# An antibody Fv against the molybdopterin synthase sulfur carrier subunit

The starting design was an antibody Fv whose heavy chain (HC) and light chain (LC) enclosed the C-terminal tail of a bacterial molybdopterin synthase sulfur carrier subunit. Every structure and binding outcome here was computed rather than measured.

Target: MVTIHLFGMTKMLAGNQGTLSLSLHDGKRVKDLVSVIDAAYPKIGELLQKKKVLVSVNQEIAHEDLEVKDGDEIALLPPFAGGSEGC

Starting design: VH: QVQLQQSGPRLVRPSQTLSLTCAISGDSVSRTLVDWSWIRQSPSRGLEWLGRTYYFDSWRNDYAVSVKSRITVNPDTSRNQFTLQLNSVTPEDTALYYCARLDWGSSYKDGNNKAYWGQGTLVTVSS VL: QSALTQPASVSGSPGQSITISCTGTSSDPDLVILGNWYQQHPDKAPKVLLYEVNKRPSGVSSRFSGSKSGNTASLTISGLQAEDQADYHCSSVSLDDNLVFGGGTKLTVL

Backbone model:
Amino acid sequence: MVTIHLFGMTKMLAGNQGTLSLSLHDGKRVKDLVSVIDAAYPKIGELLQKKKVLVSVNQEIAHEDLEVKDGDEIALLPPFAGGSEGC
Amino acid sequence: QVQLQQSGPRLVRPSQTLSLTCAISGDSVSRTLVDWSWIRQSPSRGLEWLGRTYYFDSWRNDYAVSVKSRITVNPDTSRNQFTLQLNSVTPEDTALYYCARLDWGSSYKDGNNKAYWGQGTLVTVSS
Amino acid sequence: QSALTQPASVSGSPGQSITISCTGTSSDPDLVILGNWYQQHPDKAPKVLLYEVNKRPSGVSSRFSGSKSGNTASLTISGLQAEDQADYHCSSVSLDDNLVFGGGTKLTVL
């Protein structure tokens, strides 16, 4: 079971949920995670496949072949998420 | 401190190409988890996002449907800047043009992904 | 015409509360209502006031709050002050990655 943090448009596309909990076996990769998300949330899956939303694992941008383990911190990083102003 | 400095002409004739430049200091145009956008503002249309360039695993672009056939946004890594080209302008393209760095990240990752705006360039399209 | 509709103007007296609405139109079925709001004072670039419906960036007063119901996001300013006189813009995203702004609302503090 992994917890995925959602922000901005991905949060809204998931019915305003800030997190998802998905079953994932040890040795699964980021691309397998994307497939599980695509099955449950096709609009989010499409964005991930087009690289319009990225996956981070333990605060690093994750490549599709990276192994995801139980206890990893996972987030989906969309554009236009908001945040503070600089300057 | 990140600053965006705009330059370019303030008057463009109809049918010509509008070209603007946004120079970046205190950051790199290749910074990930942000995009480099152009946004314009006019009394008749309000704020309009026009397009962006950004780097993830390669350089990518997205453009607003309303201008997609006429717009190009390009990074220039050697000069640490990005540009707007808008072809075939009409008086309806008269606007205050902003460049901006917009956040792609989340607050849980290092809080350095902040939005920054250039000073704005008023461009008049007129005969 | 924007896919997000805001009132052109609202007004209030100091100390009052006002609410500005932002409604998505059905003409863009892929519009995702974010609940993002920008404040813009004269001759300045817009700045983020609220994001994700009700989140405030650091430095934004708790007098600014947000809500969302269906395809309408709302910005509420309580305890209205003279410096709140500004233009307010909502924004959302199309699924094709387009940032969309509302037409803007001019707030006058009387």

With each chain numbered sequentially, target Phe80 sat among HC Trp49, Arg52 and Leu102 and LC Val93 and Leu99. HC Trp104 lay against target Lys52, Pro78 and Pro79, while HC Ala115 made backbone hydrogen bonds farther along the tail. The LC loops covered target Met9 and its neighbours.

## HC R52N and HC L102Y

This candidate was annotated with far worse predicted binding than the start. HC Arg52 had rested against target Pro79 and Phe80, and HC Leu102 against Phe80. No reliable pose emerged, so disruption of the pocket around that ring was only an inference, and neither swap could be singled out.

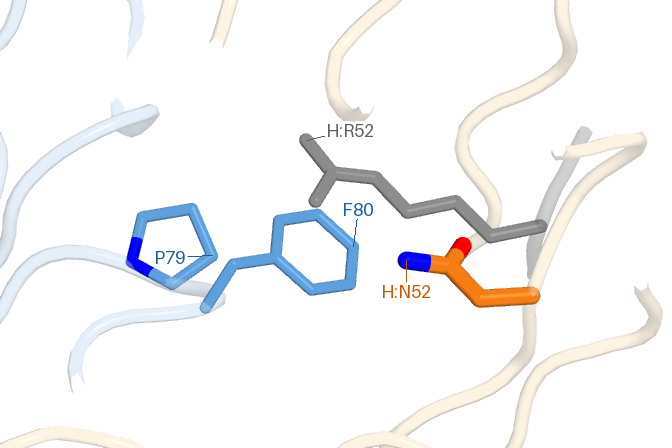
HC R52N beside target Pro79 and Phe80, with the old side chain gray, the new one orange and target residues blue. Each close-up shows one of several predicted models, with close polar atoms joined by dashes; a bond that most other predictions lack is treated as absent in the text.

## HC R52W and LC N36I

Predicted binding deteriorated after these swaps. HC Trp52 kept the arginine's contact with target Pro79 but not Phe80. LC Ile36 met Phe80 more fully than the asparagine had, yet HC Trp49 and LC Val93 lost that ring. Added hydrophobicity apparently did not make up for a reshaped pocket.

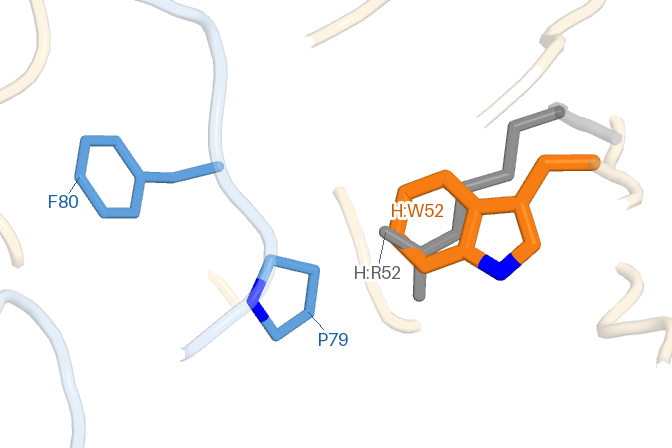
HC R52W with target Pro79 and Phe80.

## HC D103P

Introducing HC D103P was predicted to raise binding, and this candidate became the current lead. The aspartate had made a backbone hydrogen bond with target Phe80, whereas the proline only grazed Pro79 through Gly82. A close approach of like charges between HC Arg60 and target Lys51 also disappeared. Proline may have stiffened the loop or removed a poorly placed charge, but its own contacts did not explain the gain.

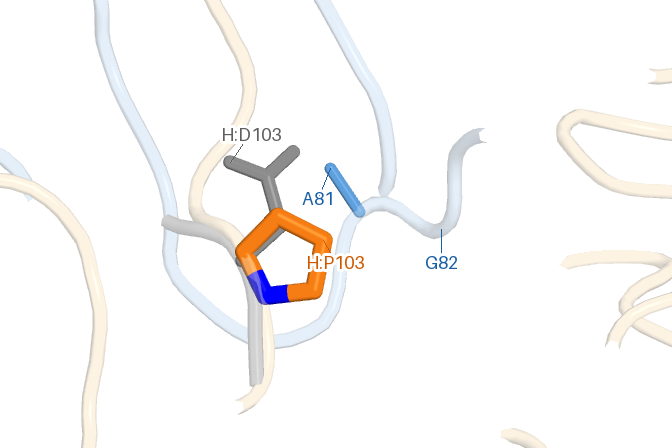
HC D103P with target Ala81 and Gly82.

## LC L95N

According to the prediction, the LC L95N variant bound worse than the current lead. Leucine had leaned on target Leu13 and Lys43, while asparagine held no lasting contact. New polar links from HC Tyr108 and Lys109 to target Glu73 did not compensate, suggesting that the patch around target Leu13 preferred a nonpolar partner.

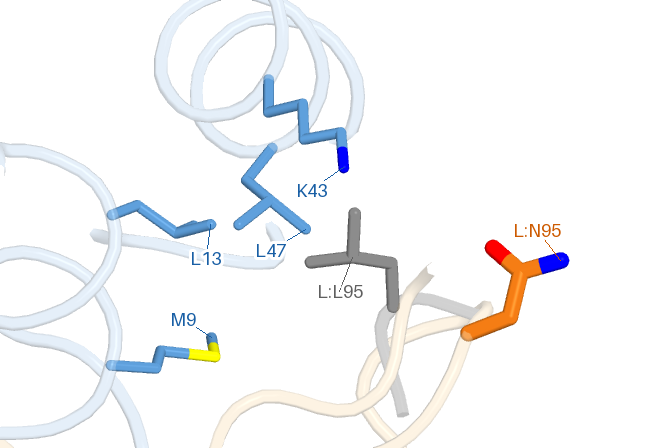
LC L95N with target Met9, Leu13, Lys43 and Leu47.

## HC D35W and HC D57Q

For this entry, computed binding deteriorated sharply relative to the current lead. Both swaps turned glancing contacts into fuller ones, HC Trp35 with target Pro79 and Phe80, and HC Gln57 with target His63. However, HC Trp49 lost Phe80, and HC Arg52 lost both Pro79 and Phe80. The bulky indole plausibly displaced the existing pocket lining, though it was not tested alone.

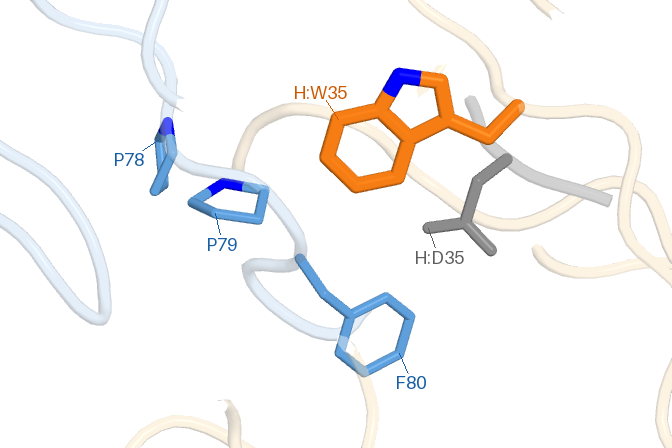
HC D35W with target Pro78, Pro79 and Phe80.

## HC W104D

HC W104D was predicted to render the Fv far less potent at binding than the current lead. Tryptophan had spanned target Lys52, Leu54, Pro78 and Pro79, and with aspartate the complex could not be placed reliably. A short, charged side chain was presumably a poor cover for this broad, mostly nonpolar surface.

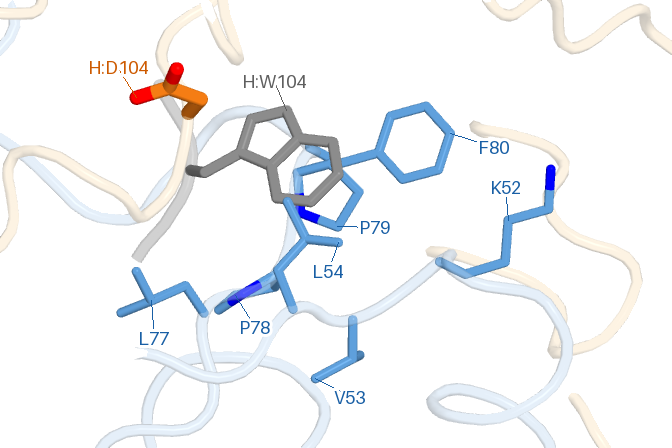
HC W104D with target Lys52 to Leu54 and Leu77 to Phe80.

## HC R60E and LC Y51L

The computed annotation for this pair was far worse binding. HC Arg60 had touched target Lys51, and glutamate, despite its complementary charge, found no stable partner. LC Tyr51 had covered target Gly82 and Gly83, while leucine reached only Gly82. A flat ring can lie closely against glycine backbone, which may have mattered, but either swap could have caused the drop.

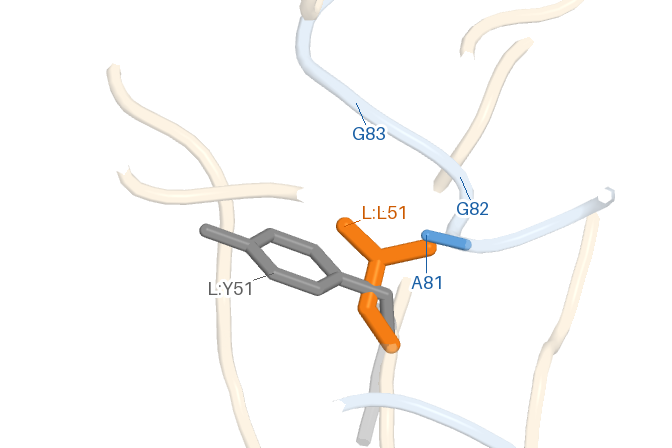
LC Y51L with target Ala81, Gly82 and Gly83.

## HC D35N

Modelled binding deteriorated after HC D35N. Aspartate had brushed target Pro79 and Phe80, and asparagine brushed only Pro79, while HC Ser106 gained target Phe7. These small changes did not explain the result well. Since the two side chains are similar in size, the charge may have helped organize the pocket.

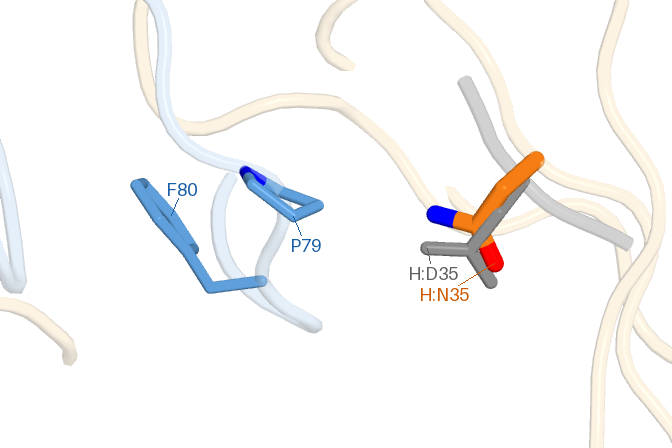
HC D35N with target Pro79 and Phe80.

## HC Y54A and LC L34N

Introducing these swaps was predicted to lower binding greatly. HC Ala54 lost the tyrosine's hydrogen bond to the backbone of target Lys51. LC Asn34 touched target Met12 instead of the leucine's partners, Gly8 and Met9. HC Trp49 and Arg52 also lost target Phe80, so the disturbance seemed to reach the central pocket.

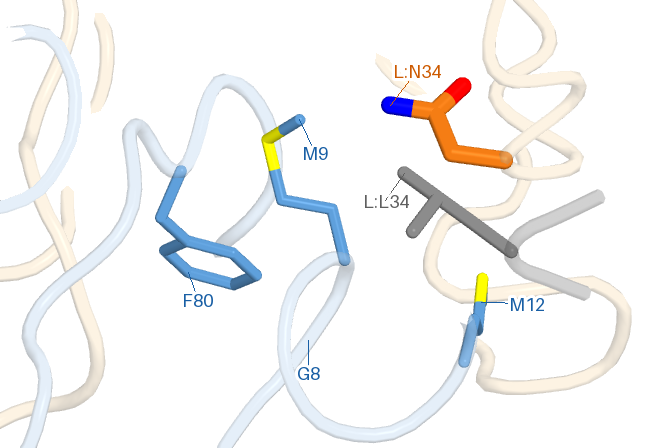
LC L34N with target Gly8, Met9, Met12 and Phe80.

## HC W104D and HC S106T

According to the prediction, this variant bound far worse than the current lead. No dependable pose remained to compare with the broad contacts of HC Trp104 or the faint ones of HC Ser106 with target Phe7 and Leu77. HC W104D alone had behaved the same way, so losing the tryptophan was probably sufficient.

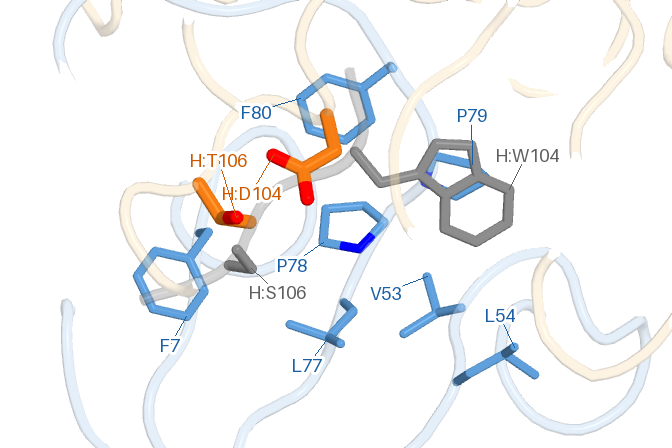
HC W104D and S106T with target Phe7, Val53, Leu54 and Leu77 to Phe80.

## HC F56Y

In this entry, predicted binding persisted about unchanged, and the current lead stayed. Tyrosine retained the phenylalanine's contacts with target Lys51, Leu54, Ile61 and His63 and added a hydrogen bond to His63. The shared ring probably did the useful work, with the new bond perhaps only replacing one to water.

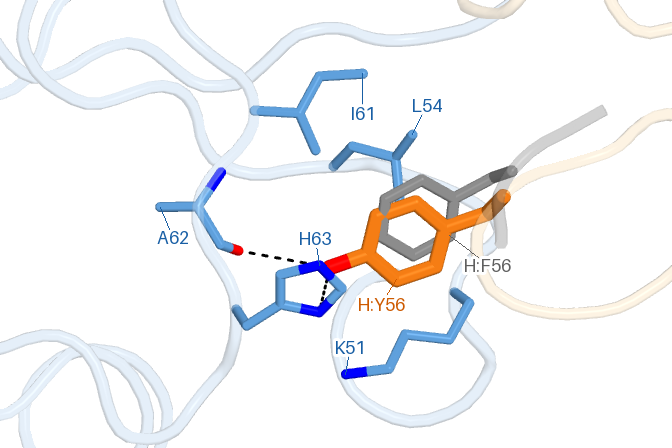
HC F56Y with target Lys51, Leu54, Ile61, Ala62 and His63.

## HC S107R and LC L99M

These swaps were expected to render the Fv a far weaker binder than the current lead. HC Ser107 had only skimmed target Phe7, whereas arginine reached His5, Phe7 and Ala75 and formed a salt bridge with Glu73. Meanwhile LC Met99 lost the leucine's contact with target Phe80, and HC Trp49 and Arg52 lost that ring too. The salt bridge from HC Asp62 to target Lys52 also went. Central losses apparently outweighed gains at the rim.

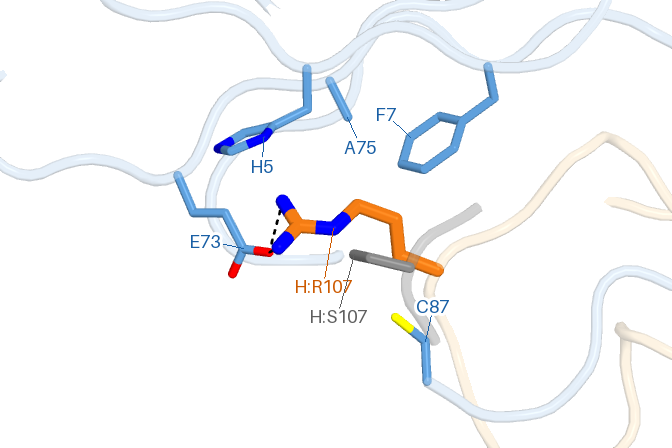
HC S107R with target His5, Phe7, Glu73, Ala75 and Cys87.

## HC S107A

Introducing HC S107A left predicted binding essentially intact, and the swap was not carried forward. Alanine sat more firmly against target Phe7 than serine had, while HC Phe56 lost target Lys51 and HC Trp104 lost target Lys52. The serine hydroxyl appeared dispensable.

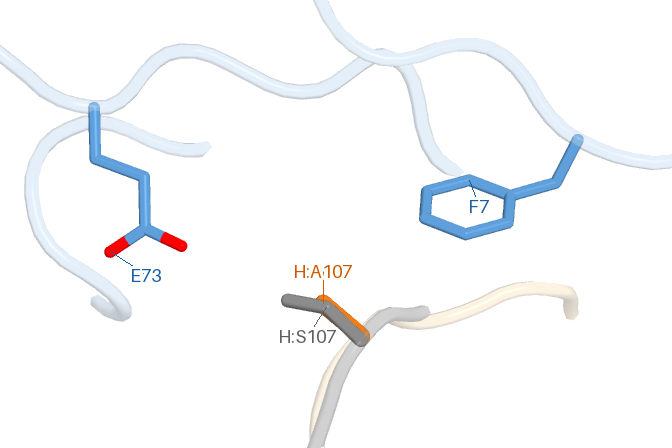
HC S107A with target Phe7 and Glu73.

## HC S106T and LC D97T

Computed binding improved after these swaps, and both joined HC D103P in the current lead. HC Thr106, like the serine, only grazed target Phe7 and Leu77. LC Asp97 had formed a salt bridge with target Lys52 at the start but had no persistent contact in the previous lead. Threonine there nestled against target Met9, Lys52 and Pro79.

Elsewhere, HC Asp35 closed on target Phe80, HC Pro103 made a backbone hydrogen bond with it, and HC Asp57 bonded to target His63. A small neutral side chain with a methyl group plausibly suited the surface facing LC position 97, but neither swap was isolated.

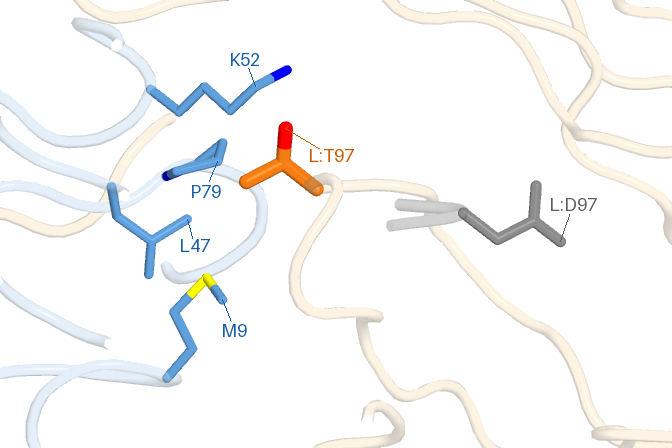
LC D97T with target Met9, Leu47, Lys52 and Pro79, the old binder laid onto the new pose.

## HC P103N and LC L99F

According to the prediction, this variant bound worse than the current lead. HC Pro103 had by now made backbone hydrogen bonds with target Phe80, Ala81 and Gly82, and asparagine kept only the Phe80 link. LC Phe99 touched Phe80 as leucine had, but HC Asp35, Trp49 and Arg52 lost it. A looser loop, a crowded pocket or both could have been responsible.

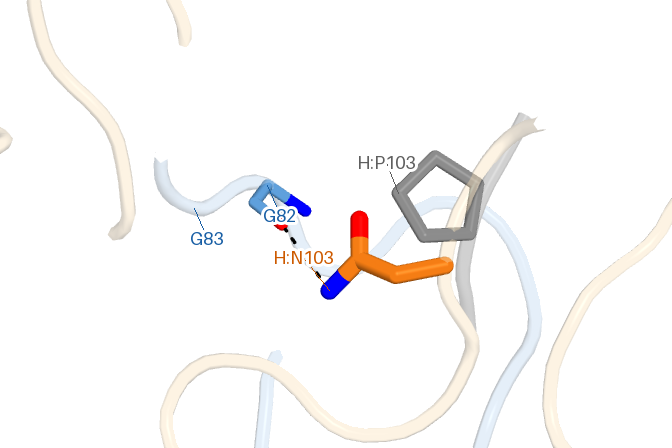
HC P103N with target Gly82 and Gly83.

## HC W104D alongside HC Thr106 and LC Thr97

For this entry, modelled binding deteriorated steeply relative to the current lead. HC Trp104 had covered target Lys52 to Leu54 and Leu77 to Pro79, whereas aspartate hardly reached Pro79 and Gly82. The pose shifted, and HC Leu33, Trp49 and Arg52 lost contacts with the target's tail. This supported reading the tryptophan as an anchor for the whole interface.

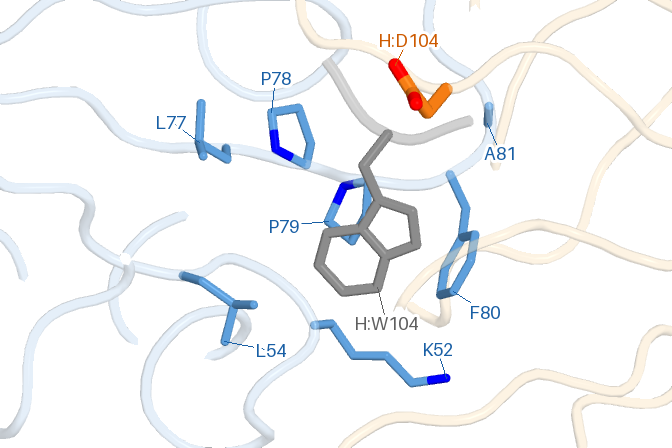
HC W104D with target Lys52, Leu54 and Leu77 to Ala81.

## HC P103L and LC E52R

This pair was predicted to leave the Fv far less potent at binding than the current lead. HC Leu103 touched target Gly82 and Gly83 but lost the proline's backbone bonds to Ala81 and Gly82. LC Glu52 had contacted target Phe7, bonded to the Gly8 backbone and formed a salt bridge with Lys11, none of which arginine retained. Repulsion from that lysine was a likely contributor, though its share could not be separated from the loss of proline.

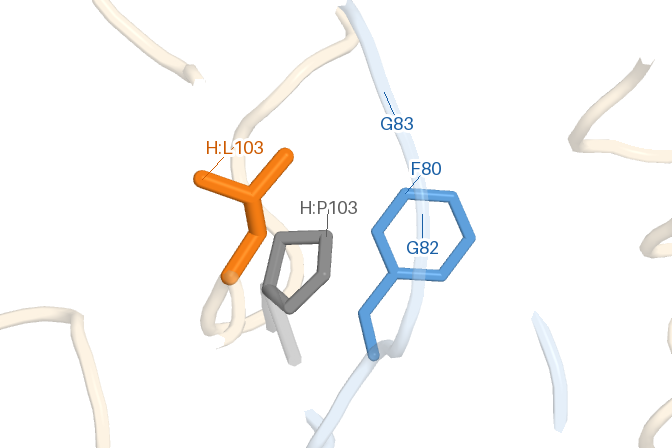
HC P103L with target Phe80, Gly82 and Gly83.

## The final design: HC D103P, HC S106T and LC D97T

The best candidate carried these three swaps. It was predicted to bind far better than the start, with a confidently modelled interface.

Final design: VH: QVQLQQSGPRLVRPSQTLSLTCAISGDSVSRTLVDWSWIRQSPSRGLEWLGRTYYFDSWRNDYAVSVKSRITVNPDTSRNQFTLQLNSVTPEDTALYYCARLPWGTSYKDGNNKAYWGQGTLVTVSS VL: QSALTQPASVSGSPGQSITISCTGTSSDPDLVILGNWYQQHPDKAPKVLLYEVNKRPSGVSSRFSGSKSGNTASLTISGLQAEDQADYHCSSVSLDTNLVFGGGTKLTVL

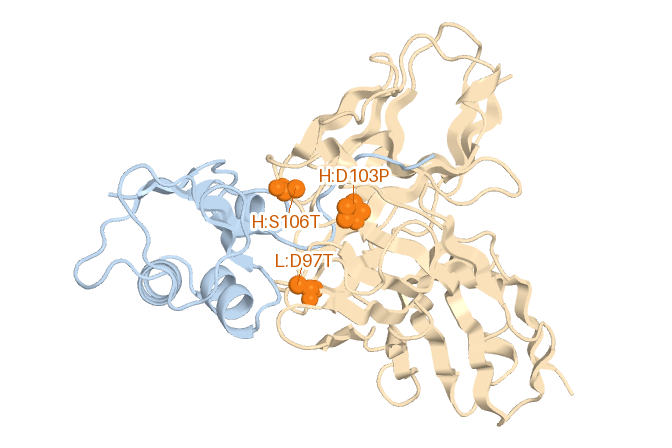
The whole final complex, with the target pale blue, the binder pale orange and side chains that differ from the start as orange spheres.

## What the target wants from a binder

The predictions favored a large aromatic anchor, HC Trp104, across target Leu54, Pro78 and Pro79, and a closely fitted pocket for target Phe80. That pocket was lined by HC Asp35, Trp49, Arg52 and Leu102 and LC Val93 and Leu99, and every candidate with a swap in this lining fared worse, although most carried a second swap.

They also favored proline at HC 103 beside the tail, and threonines at HC 106 and LC 97 as a pair. Nonpolar Leu95 on the LC suited target Leu13. Paired swaps gave less direct support for LC Leu34 near target Met9, aromatic LC Tyr51 over the tail glycines and acidic LC Glu52 opposite target Lys11. HC 56 accepted phenylalanine or tyrosine, and HC 107 serine or alanine.

The predictions argued against a small acid in place of the anchor, extra bulk in the pocket and polar replacements for contacting leucines. New contacts at the rim were no substitute for keeping target Phe80 enclosed.